Nanobody design against an EthD domain-containing protein

The target was an EthD domain-containing protein from Pedobacter hartonius, and the sequence used may represent just one domain of it. Its site combined an N-terminal strand, the loop following it, and nearby helices and loops that presented several aromatic and aliphatic side chains. The binder was a 118-residue nanobody, numbered here sequentially along its chain rather than by an antibody scheme. All structures and outcomes came from computation, with no assay behind them.

Target sequence: MIKFSFLIQRLPGMSFQDFVNYHKNKHAPLFTSIPEAEQYVRKYIVTHVIEAEGFPKPAYDAITEIWFESFKDFHKFFATETISKKCILMKAILLT

Starting nanobody: QVQLQESGGGLVQAGGSLRLSCAASGYPVSLLDVGWYRQAPGKEREFVAAILPGDYLNYADSVKGRFTISRDNAKNTVYLQMNSLKPEDTAVYYCAAKHWLFSSRVYWGQGTQVTVSS

Predicted structure:
Amino acid sequence: MIKFSFLIQRLPGMSFQDFVNYHKNKHAPLFTSIPEAEQYVRKYIVTHVIEAEGFPKPAYDAITEIWFESFKDFHKFFATETISKKCILMKAILLT
Amino acid sequence: QVQLQESGGGLVQAGGSLRLSCAASGYPVSLLDVGWYRQAPGKEREFVAAILPGDYLNYADSVKGRFTISRDNAKNTVYLQMNSLKPEDTAVYYCAAKHWLFSSRVYWGQGTQVTVSS
Repeated sequence: MIKFSFLIQRLPGMSFQDFVNYHKNKHAPLFTSIPEAEQYVRKYIVTHVIEAEGFPKPAYDAITEIWFESFKDFHKFFATETISKKCILMKAILLT
Repeated sequence: QVQLQESGGGLVQAGGSLRLSCAASGYPVSLLDVGWYRQAPGKEREFVAAILPGDYLNYADSVKGRFTISRDNAKNTVYLQMNSLKPEDTAVYYCAAKHWLFSSRVYWGQGTQVTVSS
């Protein structure tokens, strides 16, 4: 079982509150409803980042973590969802 | 890669209407976060409206009730219907898109001029 972690930034000018509401209430249900997600995704976690007093402003708005049974299943999932395989393989952080 | 082309800008009298188009190629527009932005001379680029996957709509307060964003998946195009136009709506309007799952780079169109005369 392998995990992919994705750093998420919202559209420029979108408020953080609107982004969080969208991400929780529309984006996450939409992602989990696609056939490829049911077939290949084993676990899906979204963590929204908040500012903490005394720490630097976060560089991203959320972390999306997606678990697959294997690297082959990861490739099959993203081959059908238009994310460049080259971009994913070069920039993805693999945590198992 | 995603490419975006804006069209539909022009000169219109105050109180008039225009419809802007943002034609996308290289990726299904239904799976892009798409936004409209505008920049007036000497001002910073500002957010106008967005349509996100699952038909989530977001508007700047200054355009609520006057502007409507929509998507036509068959034409792979996003529209901005601008009604009750005011001189302060005069700007270059830009379409922008990013991938719905990842923090990809933001793809920008070249812009279309909207001029509202009093």

In the starting model, the binder's CDR3 lay against the target's strand at F6 to I8 and reached its H27, L30, F31, F78, I83 and I88. CDR2 faced target M14, D18 and Y22, while CDR1, CDR3 and the framework shared the target's Q9 to G13 loop. Every mutation below was in the binder, and the starting design was the first running best.

1. G35T/L52I/Y56W was computed to be unfavorable and was dropped. Binder G35 in CDR1 had only grazed target L11, while in CDR2 L52 had rested on target M14 and Y22, and Y56 on Y22. The mutant could not be placed on the target with confidence. Added bulk or altered branching may have spoiled a close fit, but no single mutation could be blamed.

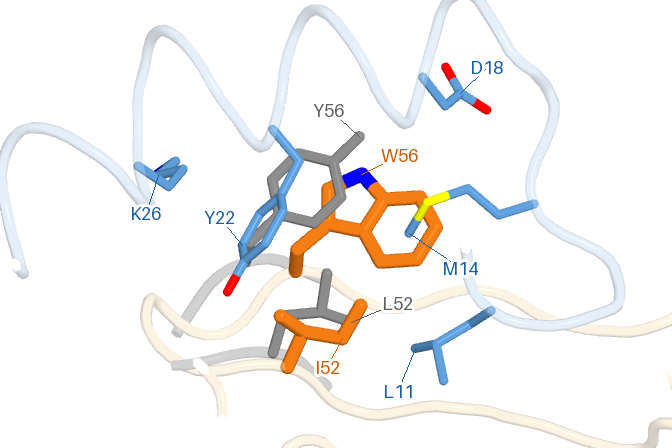
Y56W and L52I near target M14, D18 and Y22, with old side chains in gray, new ones in orange and target residues in blue. These views use one predicted model apiece and draw its polar contacts as dashes; the discussion ignores those that don't recur across predictions.

2. L101D came out behind the running best in the prediction. Binder L101 in CDR3 had packed against target F31 and I83, and with aspartate no reliable pose emerged. A carboxylate is costly to bury among nonpolar groups, which suggested that this position needed a hydrophobic side chain.

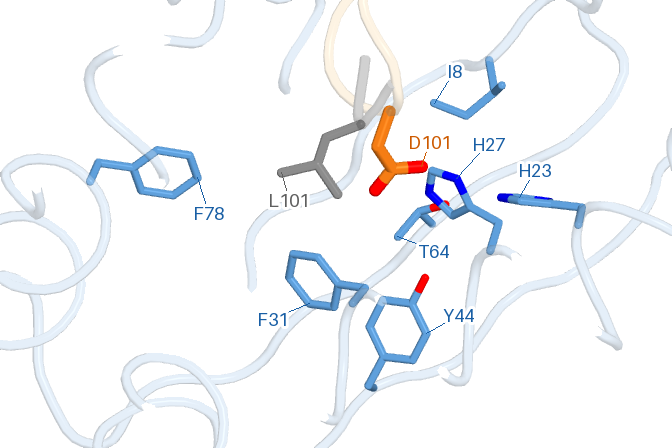
L101D with target I8, H27, F31 and F78.

3. Y27W/L52G/K98R was expected to hurt. Binder Y27 in CDR1 had made no consistent contact, L52 had covered target M14 and Y22, and K98 in CDR3 had hydrogen-bonded to the backbone of target Q9 while lying against L11. The mutant's placement was too uncertain to interpret. Losing the side chain at 52 was one plausible cause, though the two larger residues may also have contributed.

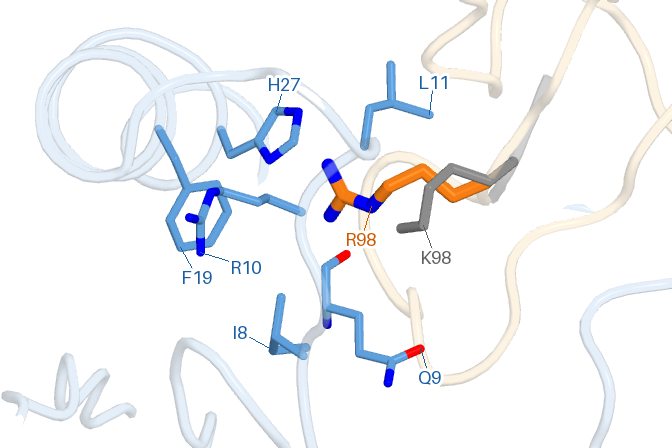
K98R beside target Q9, R10 and L11.

4. N58T was computed to be roughly neutral, and the running best stayed as it was. Threonine at this CDR2 position preserved the hydrogen bond that asparagine had made to target D18, and binder Y56 gained one to the same residue. Either small polar side chain apparently suited the spot, and the additional bond brought no clear advantage.

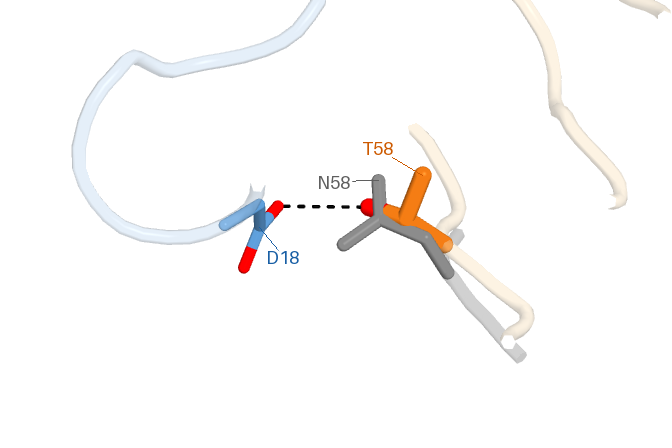
N58T next to target D18.

5. The prediction put the CDR1 mutant L31V/G35D behind. Binder L31 had lacked a stable partner, and G35 had just brushed target L11. No dependable complex was obtained. Aspartate may have been poorly tolerated so near a leucine, or may have disturbed the nanobody's own fold, but its effect was not separated from that of the valine.

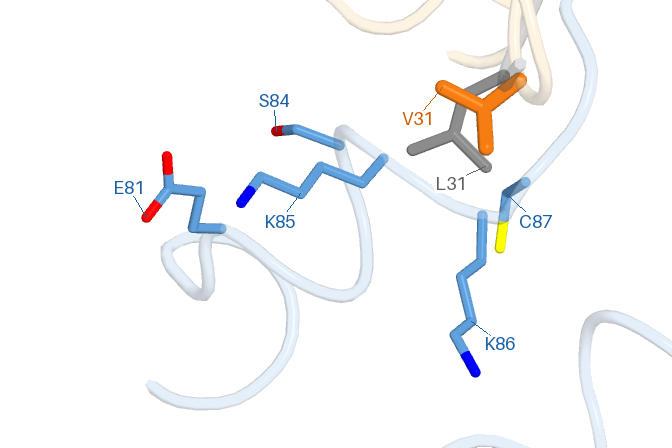
L31V with target E81, S84, K85, K86 and C87.

6. L52R on its own was computed to be unfavorable. Binder L52 had sat on the largely nonpolar surface of target M14 and Y22, and the arginine mutant found no convincing pose. That surface probably offered too little to compensate a long, charged side chain.

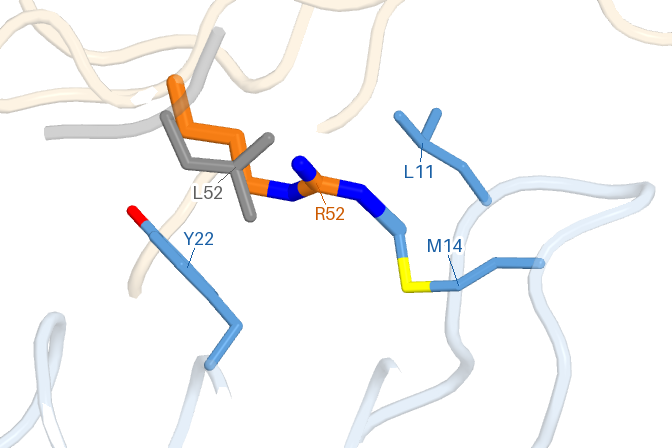
L52R beside target L11, M14 and Y22.

7. Y56L was also expected to hurt. The binder's tyrosine had packed against target Y22, whereas the leucine mutant could not be positioned reliably. Leucine kept hydrophobic character but gave up both the flat ring and the hydroxyl, so being nonpolar seemed insufficient here.

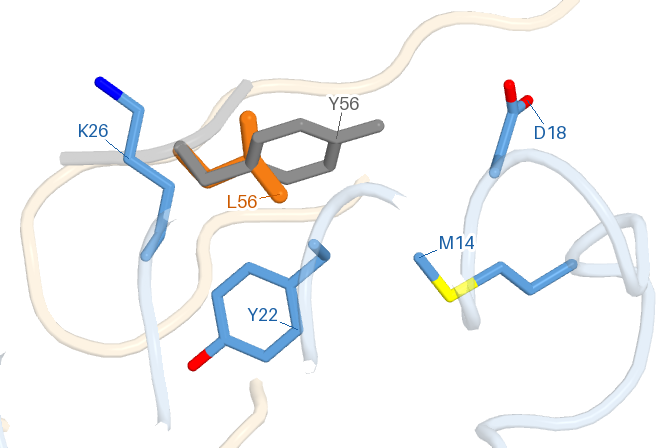
Y56L with target M14, D18, Y22 and K26.

8. S103W fell behind in the prediction. Binder S103 in CDR3 had made a backbone-to-backbone hydrogen bond with target L7, packed on I8 and hydrogen-bonded to Q9. Tryptophan left the pose unresolved. With the two main chains so close, there was probably no room for an indole.

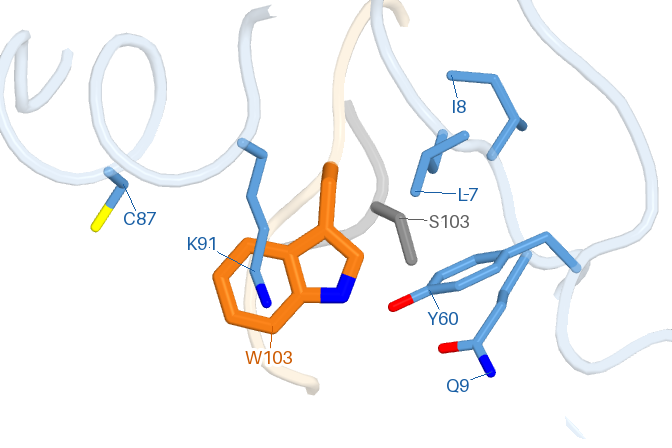
S103W near target L7, I8 and Q9.

9. V106L was computed to be favorable and became the running best. At this CDR3 position, valine and leucine both packed against target P12. The partner was unchanged, so the contacts alone did not explain the gain, although leucine's longer reach may have fitted the proline ring more closely.

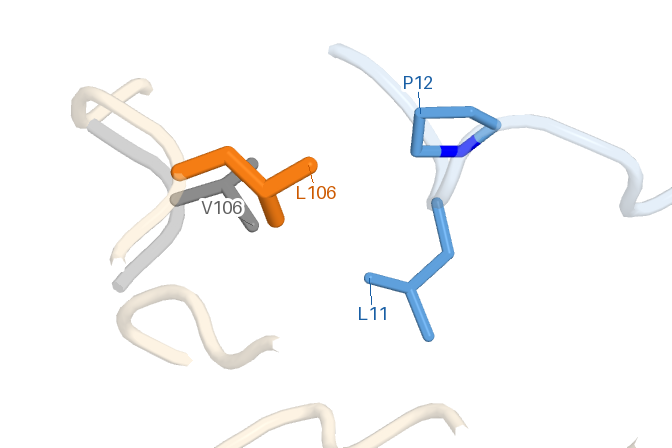
V106L beside target L11 and P12.

10. F102N/S103G/Y107T, all in CDR3, came out behind the V106L design in the prediction. Binder F102 had packed on target F6 and F78, but asparagine held no lasting contact. Glycine at 103 only skimmed target L7, to whose backbone serine had hydrogen-bonded, and position 107 had no regular partner before or after. The pose shifted, and binder W100 lost its backbone hydrogen bond to target H27 and its packing on L30, while L101 left target F31. A polar residue in place of a hydrophobic anchor, next to a flexible glycine, may have loosened the whole loop.

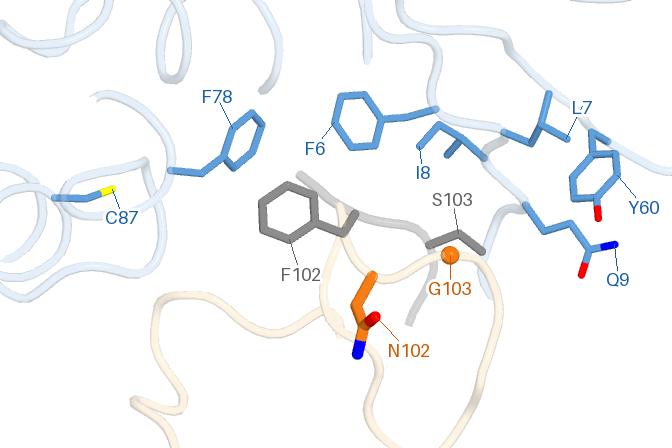
F102N and S103G with target F6, L7, I8 and F78.

11. Y27R/A50R was expected to hurt and was not kept. In the running best, binder Y27 lay against target S84, and arginine did the same. A50 in CDR2 had scarcely reached target L11, whereas R50 hydrogen-bonded to the backbone of target G13 and packed on M14. However, binder F47 lost its packing on G13, and N58 its hydrogen bond to target D18. The arginine at 50 may have made its contacts by displacing those of its neighbors.

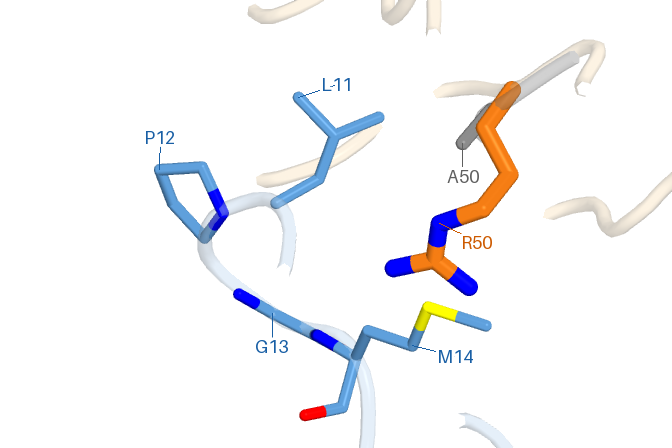
A50R beside target L11, P12, G13 and M14.

12. L52M/F102V/S103P came out ahead in the prediction and was carried forward with V106L. Binder M52 kept leucine's contacts with target M14 and Y22 and also reached L11, plausibly because its unbranched chain could adapt to the surface. V102 retained target F6 and F78 and added C87, so an aromatic ring was not required there. P103 traded serine's hydrogen bond to the target L7 backbone for packing on F6 and I8, and may also have stiffened CDR3. All three mutations were compatible with nonpolar packing, but their individual contributions were unknown.

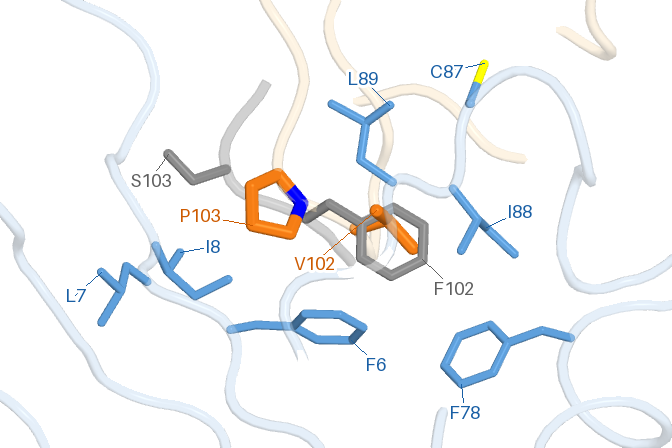
F102V and S103P with target F6, I8, F78 and C87.

13. Y27I/G35I was computed to be strongly unfavorable against the new running best. Binder Y27 had packed on target S84 and hydrogen-bonded to its backbone, and isoleucine maintained neither contact. I35 packed on target L11, which glycine had hardly met. At the same time, binder D33 lost L11, K98 lost its bond to the target Q9 backbone, and V102 lost target F6. Filling the space at 35 may have pushed the target loop away, though the missing tyrosine could also have mattered.

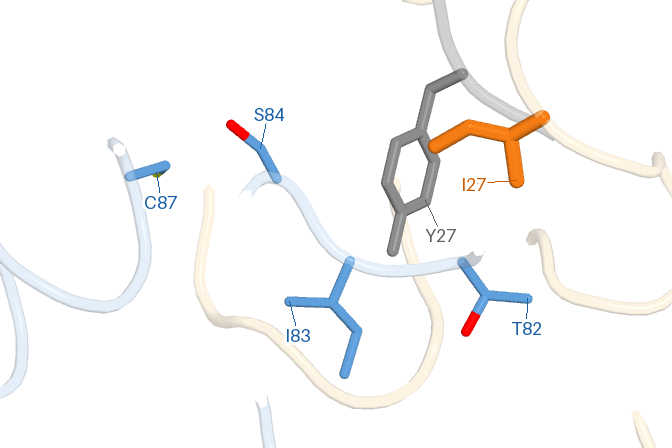
Y27I near target T82, I83, S84 and C87.

14. P103I landed far behind in the prediction. Binder P103 had nestled against target F6 and I8, and the isoleucine mutant gave no trustworthy pose. Together with the tryptophan result, this suggested that the position favored a compact residue with suitable backbone geometry over hydrophobic bulk.

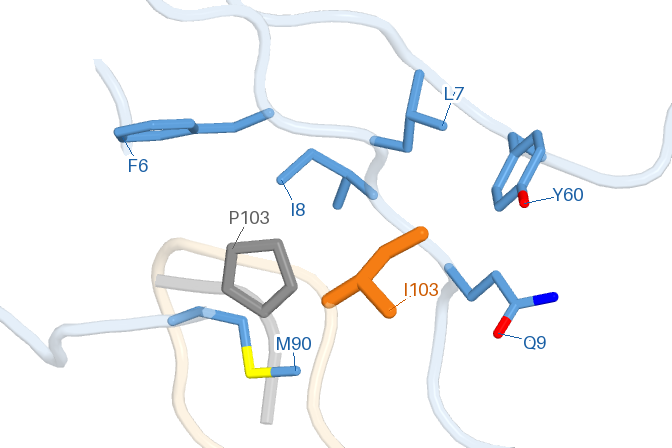
P103I with target F6, L7, I8 and Q9.

15. M52V was expected to hurt considerably. Binder M52 had spanned target L11, M14 and Y22, while valine touched Y22 alone. As a single mutation, this pointed to the importance of reach at 52. The earlier arginine mutant suggested that the side chain had to be nonpolar as well as long.

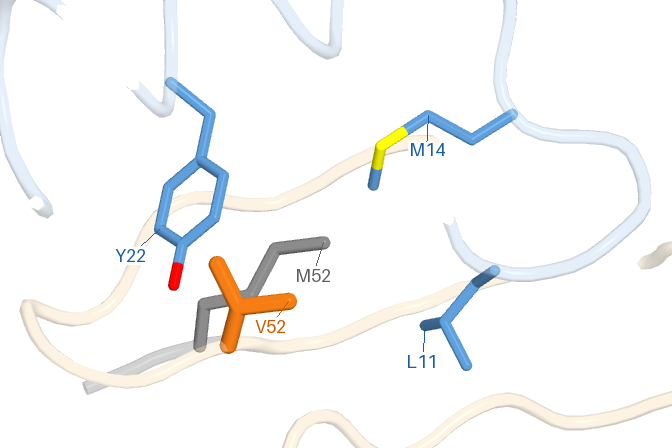
M52V beside target L11, M14 and Y22.

16. Y27L/V34W/H99K was computed to be highly unfavorable. Binder Y27 had bonded to and packed on target S84, V34 in CDR1 had been at the fringe of target L11, and H99 in CDR3 had rested on target C87. The mutant had no credible placement. Position 34 usually points into a nanobody's core, where tryptophan could be disruptive, but the cause was not isolated.

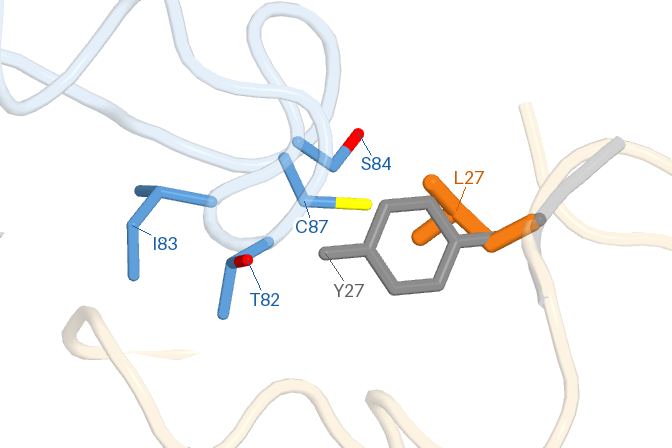
Y27L, laid onto the earlier design's pose, with target T82, I83, S84 and C87.

17. L31F/N58A was expected to help and became the running best. Binder L31 had by now come to rest on target T82, and the larger phenylalanine kept that contact while extending to target L30. Alanine at 58 packed on target D18 in place of asparagine's hydrogen bond, and binder Y56 gained a hydrogen bond to D18, as it had with N58T. Binder F47 also gained packing on target M14, and P53 on Y22. A wider nonpolar contact at 31 and closer seating of CDR2 were both plausible reasons, and neither mutation was tested alone.

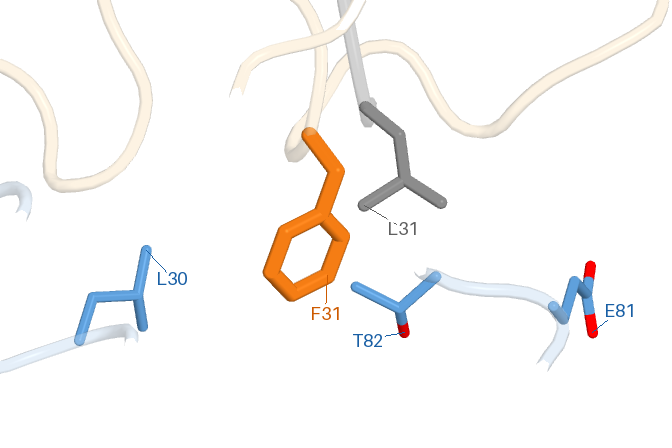
L31F with target L30, E81 and T82.

The best design overall carried L31F/L52M/N58A/F102V/S103P/V106L. It came out far ahead of the start in the prediction, although its modelled interface was only moderately confident.

Final nanobody: QVQLQESGGGLVQAGGSLRLSCAASGYPVSFLDVGWYRQAPGKEREFVAAIMPGDYLAYADSVKGRFTISRDNAKNTVYLQMNSLKPEDTAVYYCAAKHWLVPSRLYWGQGTQVTVSS

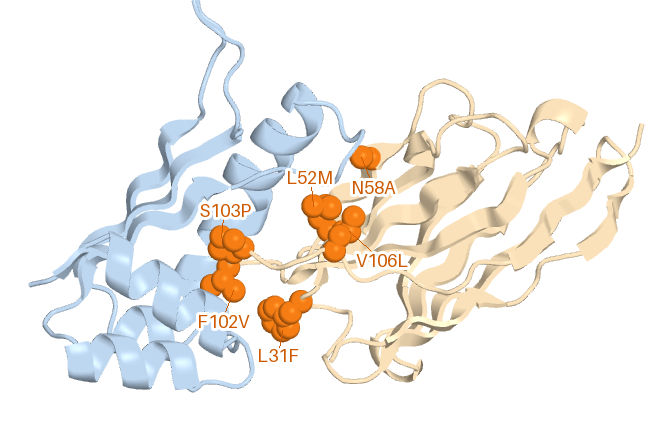
The whole final complex, with the target in pale blue, the binder in pale orange and side chains that differ from the start as orange spheres.

Against this target, the predictions favored a hydrophobic CDR3. Binder W100 lay on target H27, L30 and F31, with a backbone hydrogen bond to H27, and L101 lay on F31 and I83. A nonpolar residue at 102, where valine sufficed, met target F6, F78 and I88, and a compact proline at 103 met F6 and I8. Leucine was preferred to valine at 106, over target P12. In CDR2, the predictions favored a long, flexible, nonpolar residue at 52 across target L11, M14 and Y22, and tyrosine at 56 to pack on Y22 and bond to D18. Position 58 accepted small side chains, polar or not. The best design also placed F31 against target L30 and T82, and retained Y27, Y37 and K98 as hydrogen-bond partners for the target backbone at T82, P12 and Q9, respectively.

The clearest things to avoid, each computed to be unfavorable as a single mutation, were aspartate at binder position 101, arginine or a short valine at 52, leucine at 56, and bulky residues at 103. Replacing Y27, enlarging G35 or A50, and making 102 polar also came out behind, but only in combination with other mutations, so those cautions were less certain.